# A nanobody against a Eubacteriales DUF86 domain-containing protein

An arginine with a long, positively charged side chain marks the largely helical site where a nanobody is modelled on the target, a DUF86 domain-containing protein from Eubacteriales. All structures and binding outcomes here are computational estimates, and none has been measured.

Target sequence: MPRIEDSERDINIISHILDYCRDIETTHAEFSRSKEKFFLTRTYQNAVGMCVLQIGELVKHLSPAFTKAHPSIDWRSAARARDIYAHHYGRMDFEIAWETATTVIDELTAFCEEYLS

Starting nanobody: QVQLQESGGGLVQAGGSLRLSCAASGGTVSSYDMGWFRQAPGKEREFVAASFEGLGNTYYADSVRGRFTISRDNAKNTVYLEMNSLKPEDTAVYYCAAVSQGETSSLLEEEIEFWGQGTQVTVSS

Predicted structure:
Amino acid sequence: MPRIEDSERDINIISHILDYCRDIETTHAEFSRSKEKFFLTRTYQNAVGMCVLQIGELVKHLSPAFTKAHPSIDWRSAARARDIYAHHYGRMDFEIAWETATTVIDELTAFCEEYLS
Amino acid sequence: QVQLQESGGGLVQAGGSLRLSCAASGGTVSSYDMGWFRQAPGKEREFVAASFEGLGNTYYADSVRGRFTISRDNAKNTVYLEMNSLKPEDTAVYYCAAVSQGETSSLLEEEIEFWGQGTQVTVSS
């Protein structure tokens, strides 16, 4: 059985994840959600990357009960998304970084919005 | 101020290879993020390849990925574009481009600080 403290902590974590997801959406809007601009502009990459790093860290603190109850999100992949931005010295895989910043974040945003509604 | 001079353009048959050079003077290539753009007749100038200094990040327009390679030789103060498996649609004037290196640098065309004069590449079918 989940403890009340774990449920309240999970809700707070999801709320903060959504805040970062919305920051990513704001950044996409500033750059017209352009893949080319993402590849060529360090400011775009850095703004998204900081949010992805924070989201990955937050996901790691979700309770096991929460992640088991919501298998529609691949929480393990979400937690590892930060590694894309942390491990690719000089050889950042921008294709994977873009997929994370768009498809993965869109799915996570939709989940968080529904969960908190 | 850095000045950029391209060379190595010419006529080549489809399937052939060509290497363009961009020699820098008045500055060092290690102070810049560098790129190649091209403009075909009647079309807007388009991005081809980028080399971000420091960590060696490179990336390419989809139309050239796997066929073109951007590289640097800091000792010769030169940036290269090696073009393989050339197609008639690669026919264009190729421009070397530079922007001051930094965490806020951008190789978007409107952000480019320095341009070369261009070199013509013509790929015959």

Numbering runs sequentially along each chain, without an antibody scheme. The arginine is target Arg42. Replacements are always in the nanobody, and each candidate is compared with the parent sequence, the best design up to that point.

## Around target Arg42 and Gly90

The first candidate pairs Asp33→Ser in CDR1 with Tyr59→Trp in CDR2. Asp33 forms a salt bridge with target Arg42, while Tyr59 rests against target Phe39, Leu40 and Phe94. Predicted affinity decreases, and no reliable pose emerges. The lost charge or the larger ring could be responsible.

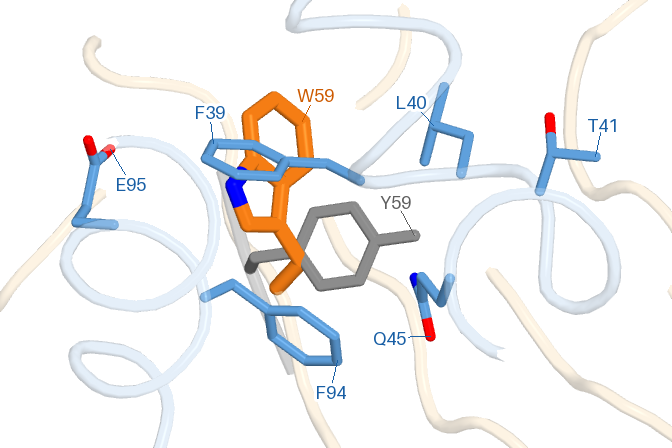
Tyr59→Trp near target Phe39, Leu40 and Phe94, with the old side chain gray, the new one orange and target residues blue. Dashes in these pictures mark polar contacts in a single prediction; the text counts only contacts that most of the models share.

Leu55→Phe enlarges a CDR2 residue lying against target Gly90, and Gly102→Ala adds a methyl group where CDR3 grazes Arg42. The pair is predicted to impair binding. The placement is uncertain, so crowding at either site is only a possibility.

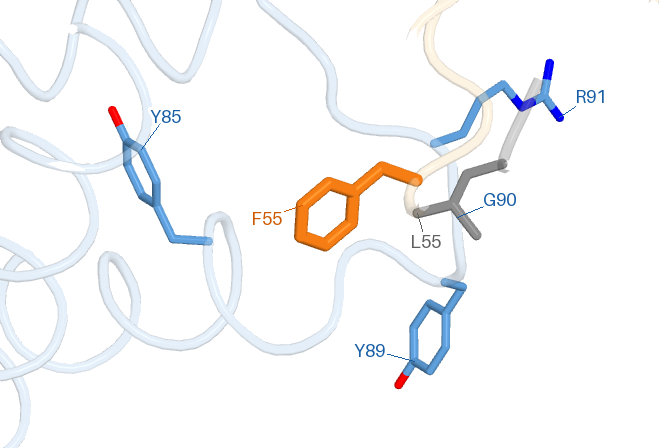
Leu55→Phe beside target Tyr89, Gly90 and Arg91.

Val29→Phe alters a CDR1 residue with no persistent target contact, while Leu55→Gly removes the side chain next to Gly90. This is predicted to be neutral, and the parent stays. Neither new residue engages the target, and nanobody Phe52 shifts from target Arg42 to Phe94. The leucine's contact appears dispensable.

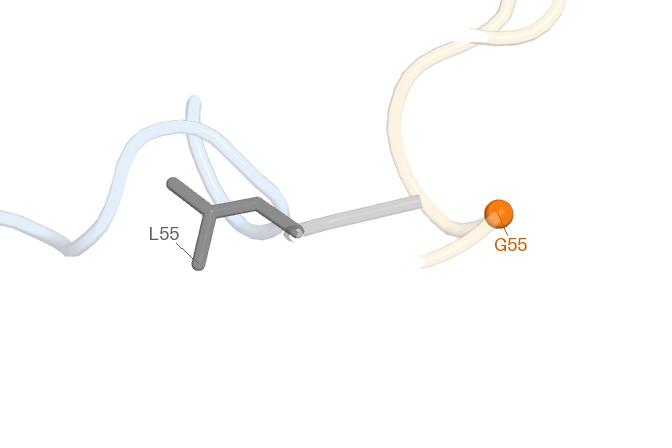
Leu55→Gly, with the old binder overlaid on the new pose and no target residue close enough to draw.

Asp33→Glu lengthens the salt-bridge partner of Arg42, and Gly102→Gln adds a polar side chain at the edge of the same arginine. Together they are expected to reduce affinity. The model cannot settle on a pose, so keeping the negative charge is apparently not enough in this pairing.

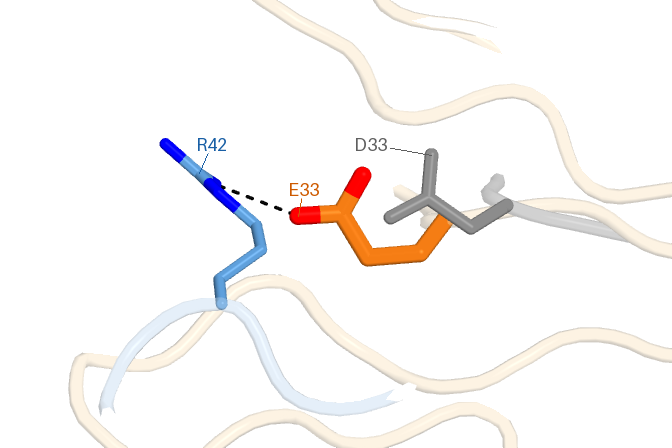
Asp33→Glu beside target Arg42.

Gly102→Asp and Glu103→Asp change CDR3 residues that both brush Arg42, with Glu103 also skimming target Thr43 and Asn46. Predicted affinity is essentially unchanged, and neither replacement is kept. The aspartates remain peripheral and form no salt bridge, which may explain why the extra negative charge brings nothing.

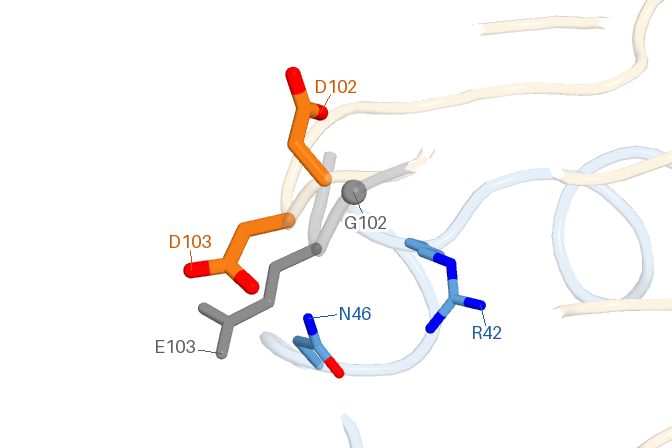
Gly102→Asp and Glu103→Asp near target Arg42 and Asn46.

## The target stretch from Lys37 to Asn46

Gly56→Gln changes a CDR2 residue in glancing contact with Gly90, and Leu108→Asn changes a CDR3 residue nestled against target Lys37 and Leu40. The candidate is predicted to destabilize the complex. No dependable pose results, though a small amide is plausibly a poor substitute for leucine on this nonpolar surface.

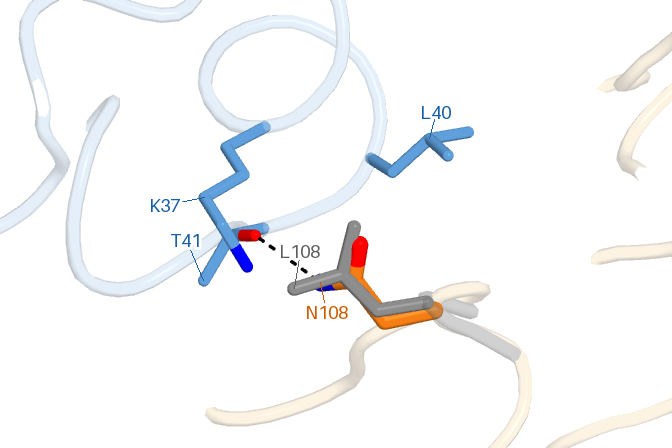
Leu108→Asn near target Lys37, Leu40 and Thr41.

Ser105→Asp and Ser106→Tyr sit together in CDR3. Ser105 hydrogen-bonds to Arg42, including backbone to backbone, and Ser106 leans on target Thr41. Predicted affinity decreases sharply, leaving the docking unresolved. A segment this close to the target backbone may lack room for a charge or a large ring.

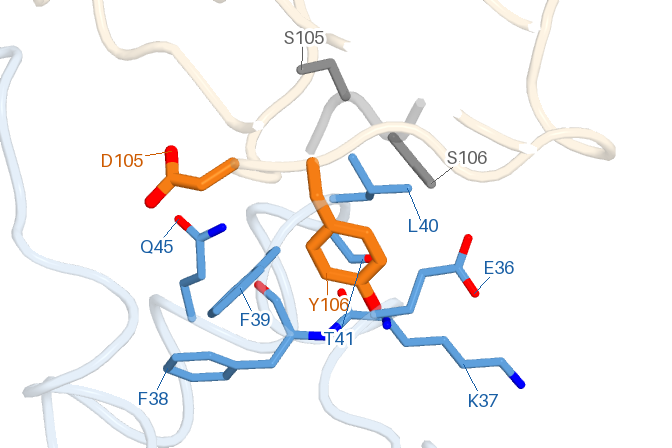
Ser105→Asp and Ser106→Tyr, overlaid on the earlier design's pose near target Phe39, Leu40 and Thr41.

Asp33→Asn neutralizes the partner of Arg42, and Tyr59→Leu removes the ring that meets Phe39, Leu40 and Phe94. The combination is predicted to be deleterious and yields no trustworthy pose. Every candidate altering Asp33 in this parent falls behind in the predictions, but each carries a second replacement that could be the cause.

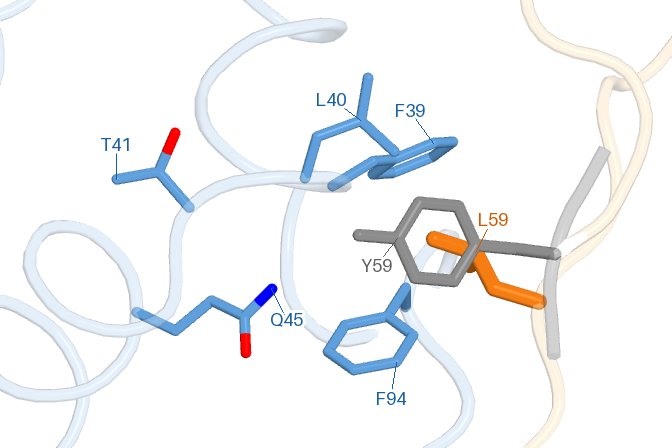
Leu55→Arg is not shown; this view is Tyr59→Leu near target Phe39, Leu40 and Phe94.

Leu55→Arg and Asn57→Tyr both lie in CDR2. Leu55 touches Gly90, while Asn57 hydrogen-bonds to the backbones of target Gly90 and Met92. The pair is predicted to improve binding greatly and becomes the parent sequence.

Arg55 lies along target Arg42 and Phe94 and hydrogen-bonds to Gln45 and Asn46. Tyr57 also meets Phe94, and hydrogen-bonds to Gln45 and the Phe39 backbone. Nanobody Gly102 gains a backbone hydrogen bond to Arg42, while the Asp33 salt bridge disappears. Both new side chains combine a broad packing surface with a polar tip, which probably suits this mixed patch well enough to outweigh repulsion between the arginines. Their separate contributions are unknown.

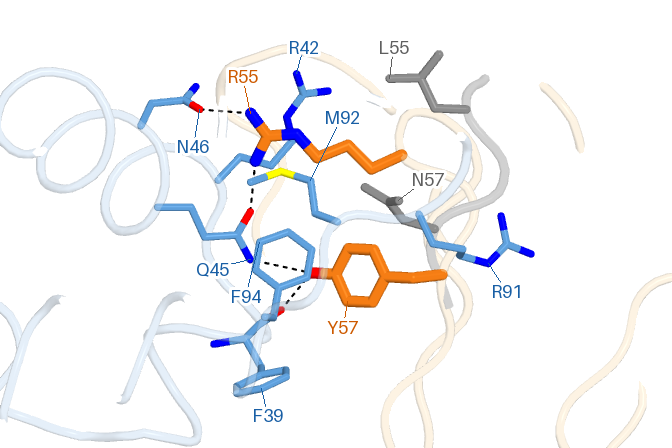
Leu55→Arg and Asn57→Tyr among target Phe39, Arg42, Gln45, Asn46 and Phe94.

## The flanks of target Leu40 and Arg42

In the new parent, Glu103→Thr changes a residue on the fringe of Arg42, Thr43 and Asn46, and Leu107→Arg changes one whose backbone hydrogen-bonds to the Leu40 backbone. A large loss of affinity is predicted, with no convincing pose. A charged side chain beside Leu40 may disturb that backbone pairing.

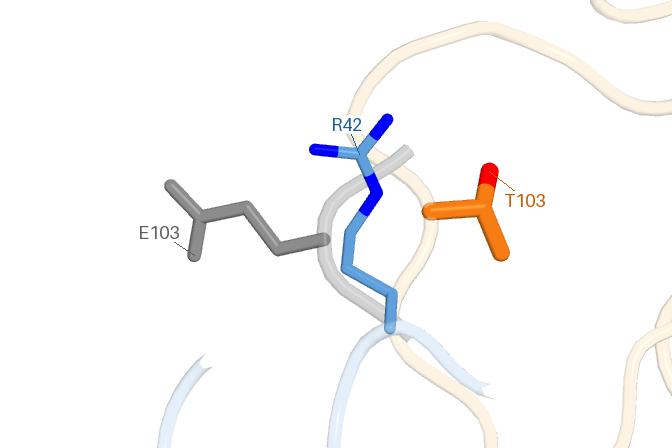
Glu103→Thr near target Arg42.

Gly102→Ala affects the glycine now bonded to Arg42, and Leu108→Tyr enlarges the side chain against Lys37 and Leu40. This candidate is predicted to destabilize the complex severely. Its pose is undetermined; a less flexible loop and an oversized ring are both possible causes.

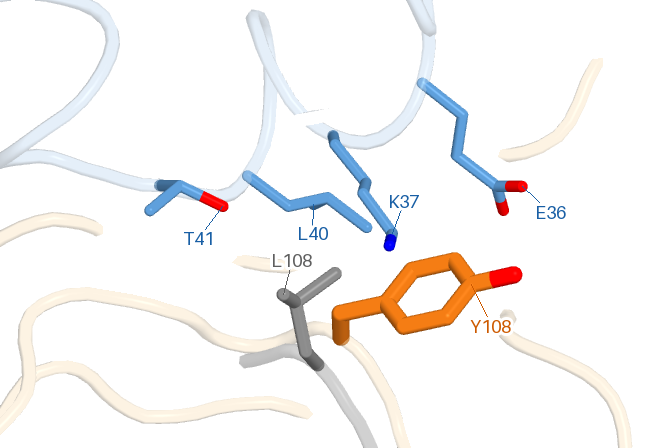
Leu108→Tyr near target Glu36, Lys37 and Leu40.

Gly56→Ser changes a residue now clear of the target, while Leu107→Ile moves the side-chain branch closer to the backbone that pairs with Leu40. The replacements are expected to reduce affinity substantially. Ile107 keeps the backbone bond and Ser56 stays clear. Gly102 loses its bond to Arg42, yet the Asp33 salt bridge returns and nanobody Glu53 and Glu103 gain backbone hydrogen bonds. These contacts do not explain the decline.

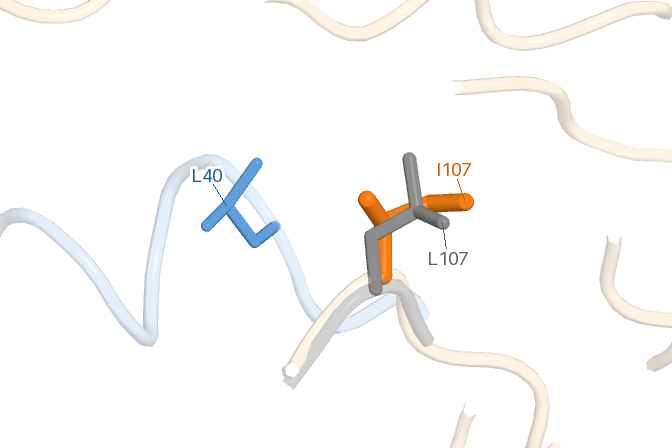
Leu107→Ile beside target Leu40, in the candidate with Gly56→Ser.

Gly56→Gln accompanies Leu107→Ile next, altering the same non-contacting glycine and the same partner of Leu40. Predicted affinity again decreases steeply, this time without a credible pose. Isoleucine may distort CDR3, but both candidates also remove a glycine that could be needed for the shape of CDR2.

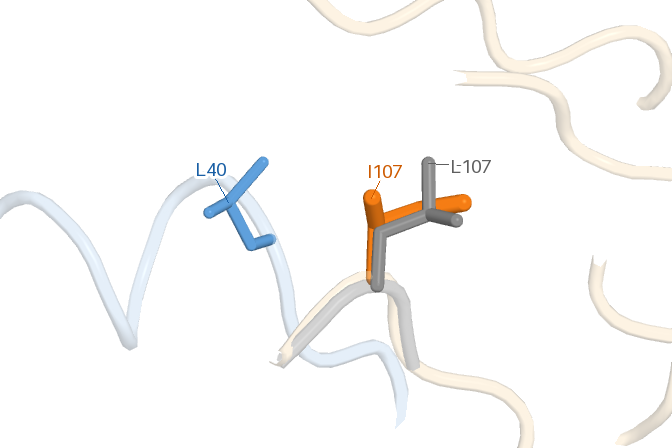
Leu107→Ile beside target Leu40, in the candidate with Gly56→Gln.

## Target Phe39, Leu40 and Phe94

Phe52→Val shrinks a CDR2 residue resting on Leu40, and Thr104→Ser trims a CDR3 residue resting on Thr43. The pair is predicted to be beneficial and is carried forward as the parent sequence. Val52 only grazes Phe39, Ser104 only grazes Thr43, and Ser106 leaves Thr41. With no new bond to account for the gain, the smaller side chains may simply let their neighbours seat better.

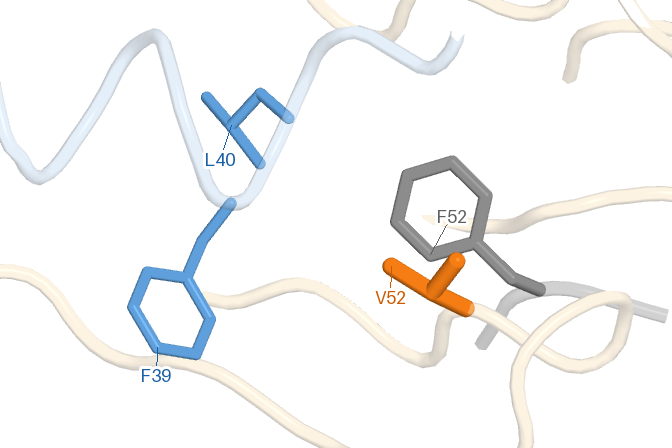
Phe52→Val near target Phe39 and Leu40.

Val52→Phe restores the ring at a position skimming Phe39, while Arg55→Gly removes the side chain engaging Arg42, Gln45, Asn46 and Phe94. The candidate is predicted to impair binding heavily. Phe52 regains Leu40, but Gly55 makes no lasting contact, Tyr57 stops packing against Phe39, and nanobody Phe47 and Tyr59 leave target Glu36. Both the lost arginine and the shifted packing could contribute.

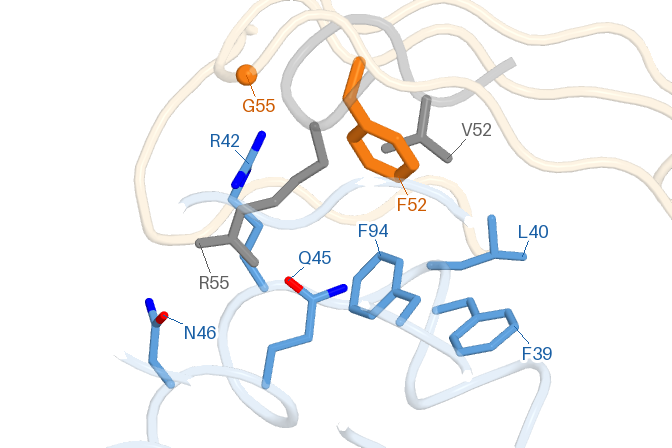
Val52→Phe and Arg55→Gly near target Phe39, Leu40, Arg42, Gln45 and Phe94.

Arg55→Gly is also paired with Gly102→Arg, removing the same set of contacts and adding an arginine where CDR3 once more only brushes Arg42. Predicted affinity falls a long way. Gly55 just reaches target Arg91 and Met92, and Arg102 stays peripheral. Glycine is tolerated in place of Leu55 earlier, so the cost here probably reflects the arginine's richer interactions, although the added charge near Arg42 may matter too.

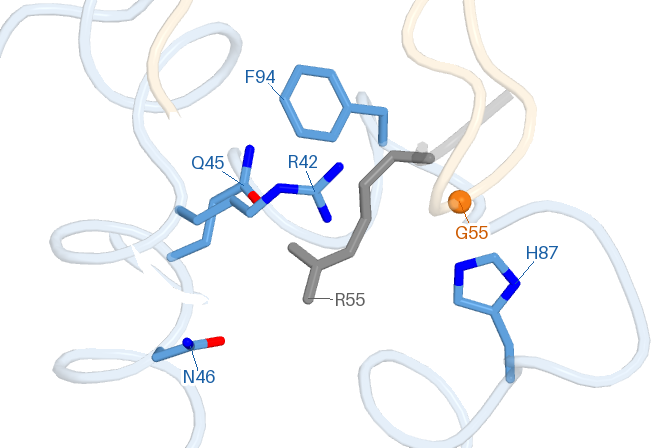
Arg55→Gly near target Arg42, Gln45, Asn46 and Phe94.

Val52→Phe with Gly102→Ser enlarges two residues in light contact with Phe39 and Arg42, respectively. The result is predicted to be strongly deleterious. Phe52 returns to Leu40 and Ser102 remains marginal, while Arg55 loses Phe94, Tyr57 loses its packing against Phe39, and Phe47 leaves Glu36. The latter two losses occur in both candidates restoring Phe52, suggesting that its ring displaces better-placed neighbours.

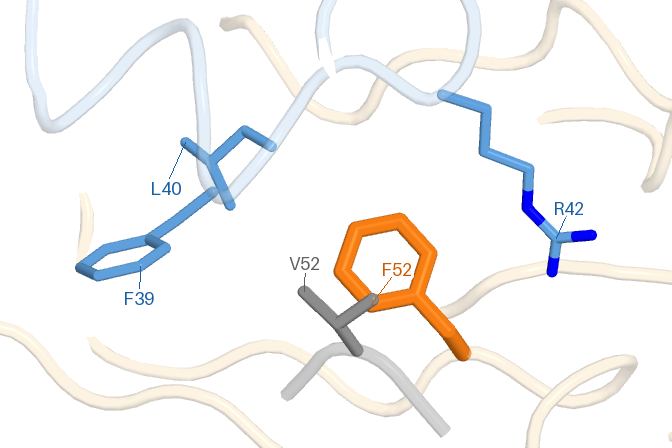
Val52→Phe near target Phe39, Leu40 and Arg42.

## The interface as a whole

The best design carries Phe52→Val, Leu55→Arg, Asn57→Tyr and Thr104→Ser. Its interface is modelled with confidence, and its predicted affinity is far above that of the start.

Final nanobody: QVQLQESGGGLVQAGGSLRLSCAASGGTVSSYDMGWFRQAPGKEREFVAASVEGRGYTYYADSVRGRFTISRDNAKNTVYLEMNSLKPEDTAVYYCAAVSQGESSSLLEEEIEFWGQGTQVTVSS

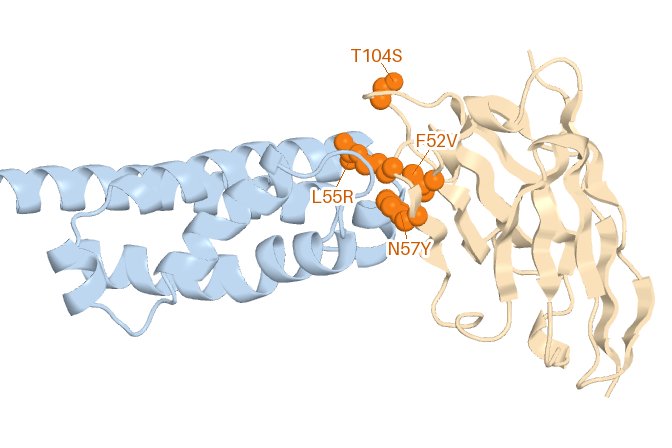
The final complex, with the target pale blue, the nanobody pale orange and side chains that differ from the start as orange spheres.

The predictions favor a binder that both packs and hydrogen-bonds across target Phe39, Gln45, Asn46 and Phe94, using a long arginine at nanobody position 55 and a tyrosine at 57. Aromatic Phe47 and Tyr59 cover target Glu36, along with Leu40 and Phe39 respectively. In CDR3, a small Ser105 and an aliphatic Leu107 pair with the backbones of target Arg42 and Leu40, while Leu108 supplies nonpolar contact with Lys37 and Leu40. Small side chains are favored at 52 and 104, and a salt bridge to Arg42 appears unnecessary once Arg55 and Tyr57 are present.

Because replacements come in pairs, the cautions are provisional. The predictions argue against stripping Arg55, restoring a ring at 52, replacing Gly56, or changing the size, branching or charge of residues 105 to 108.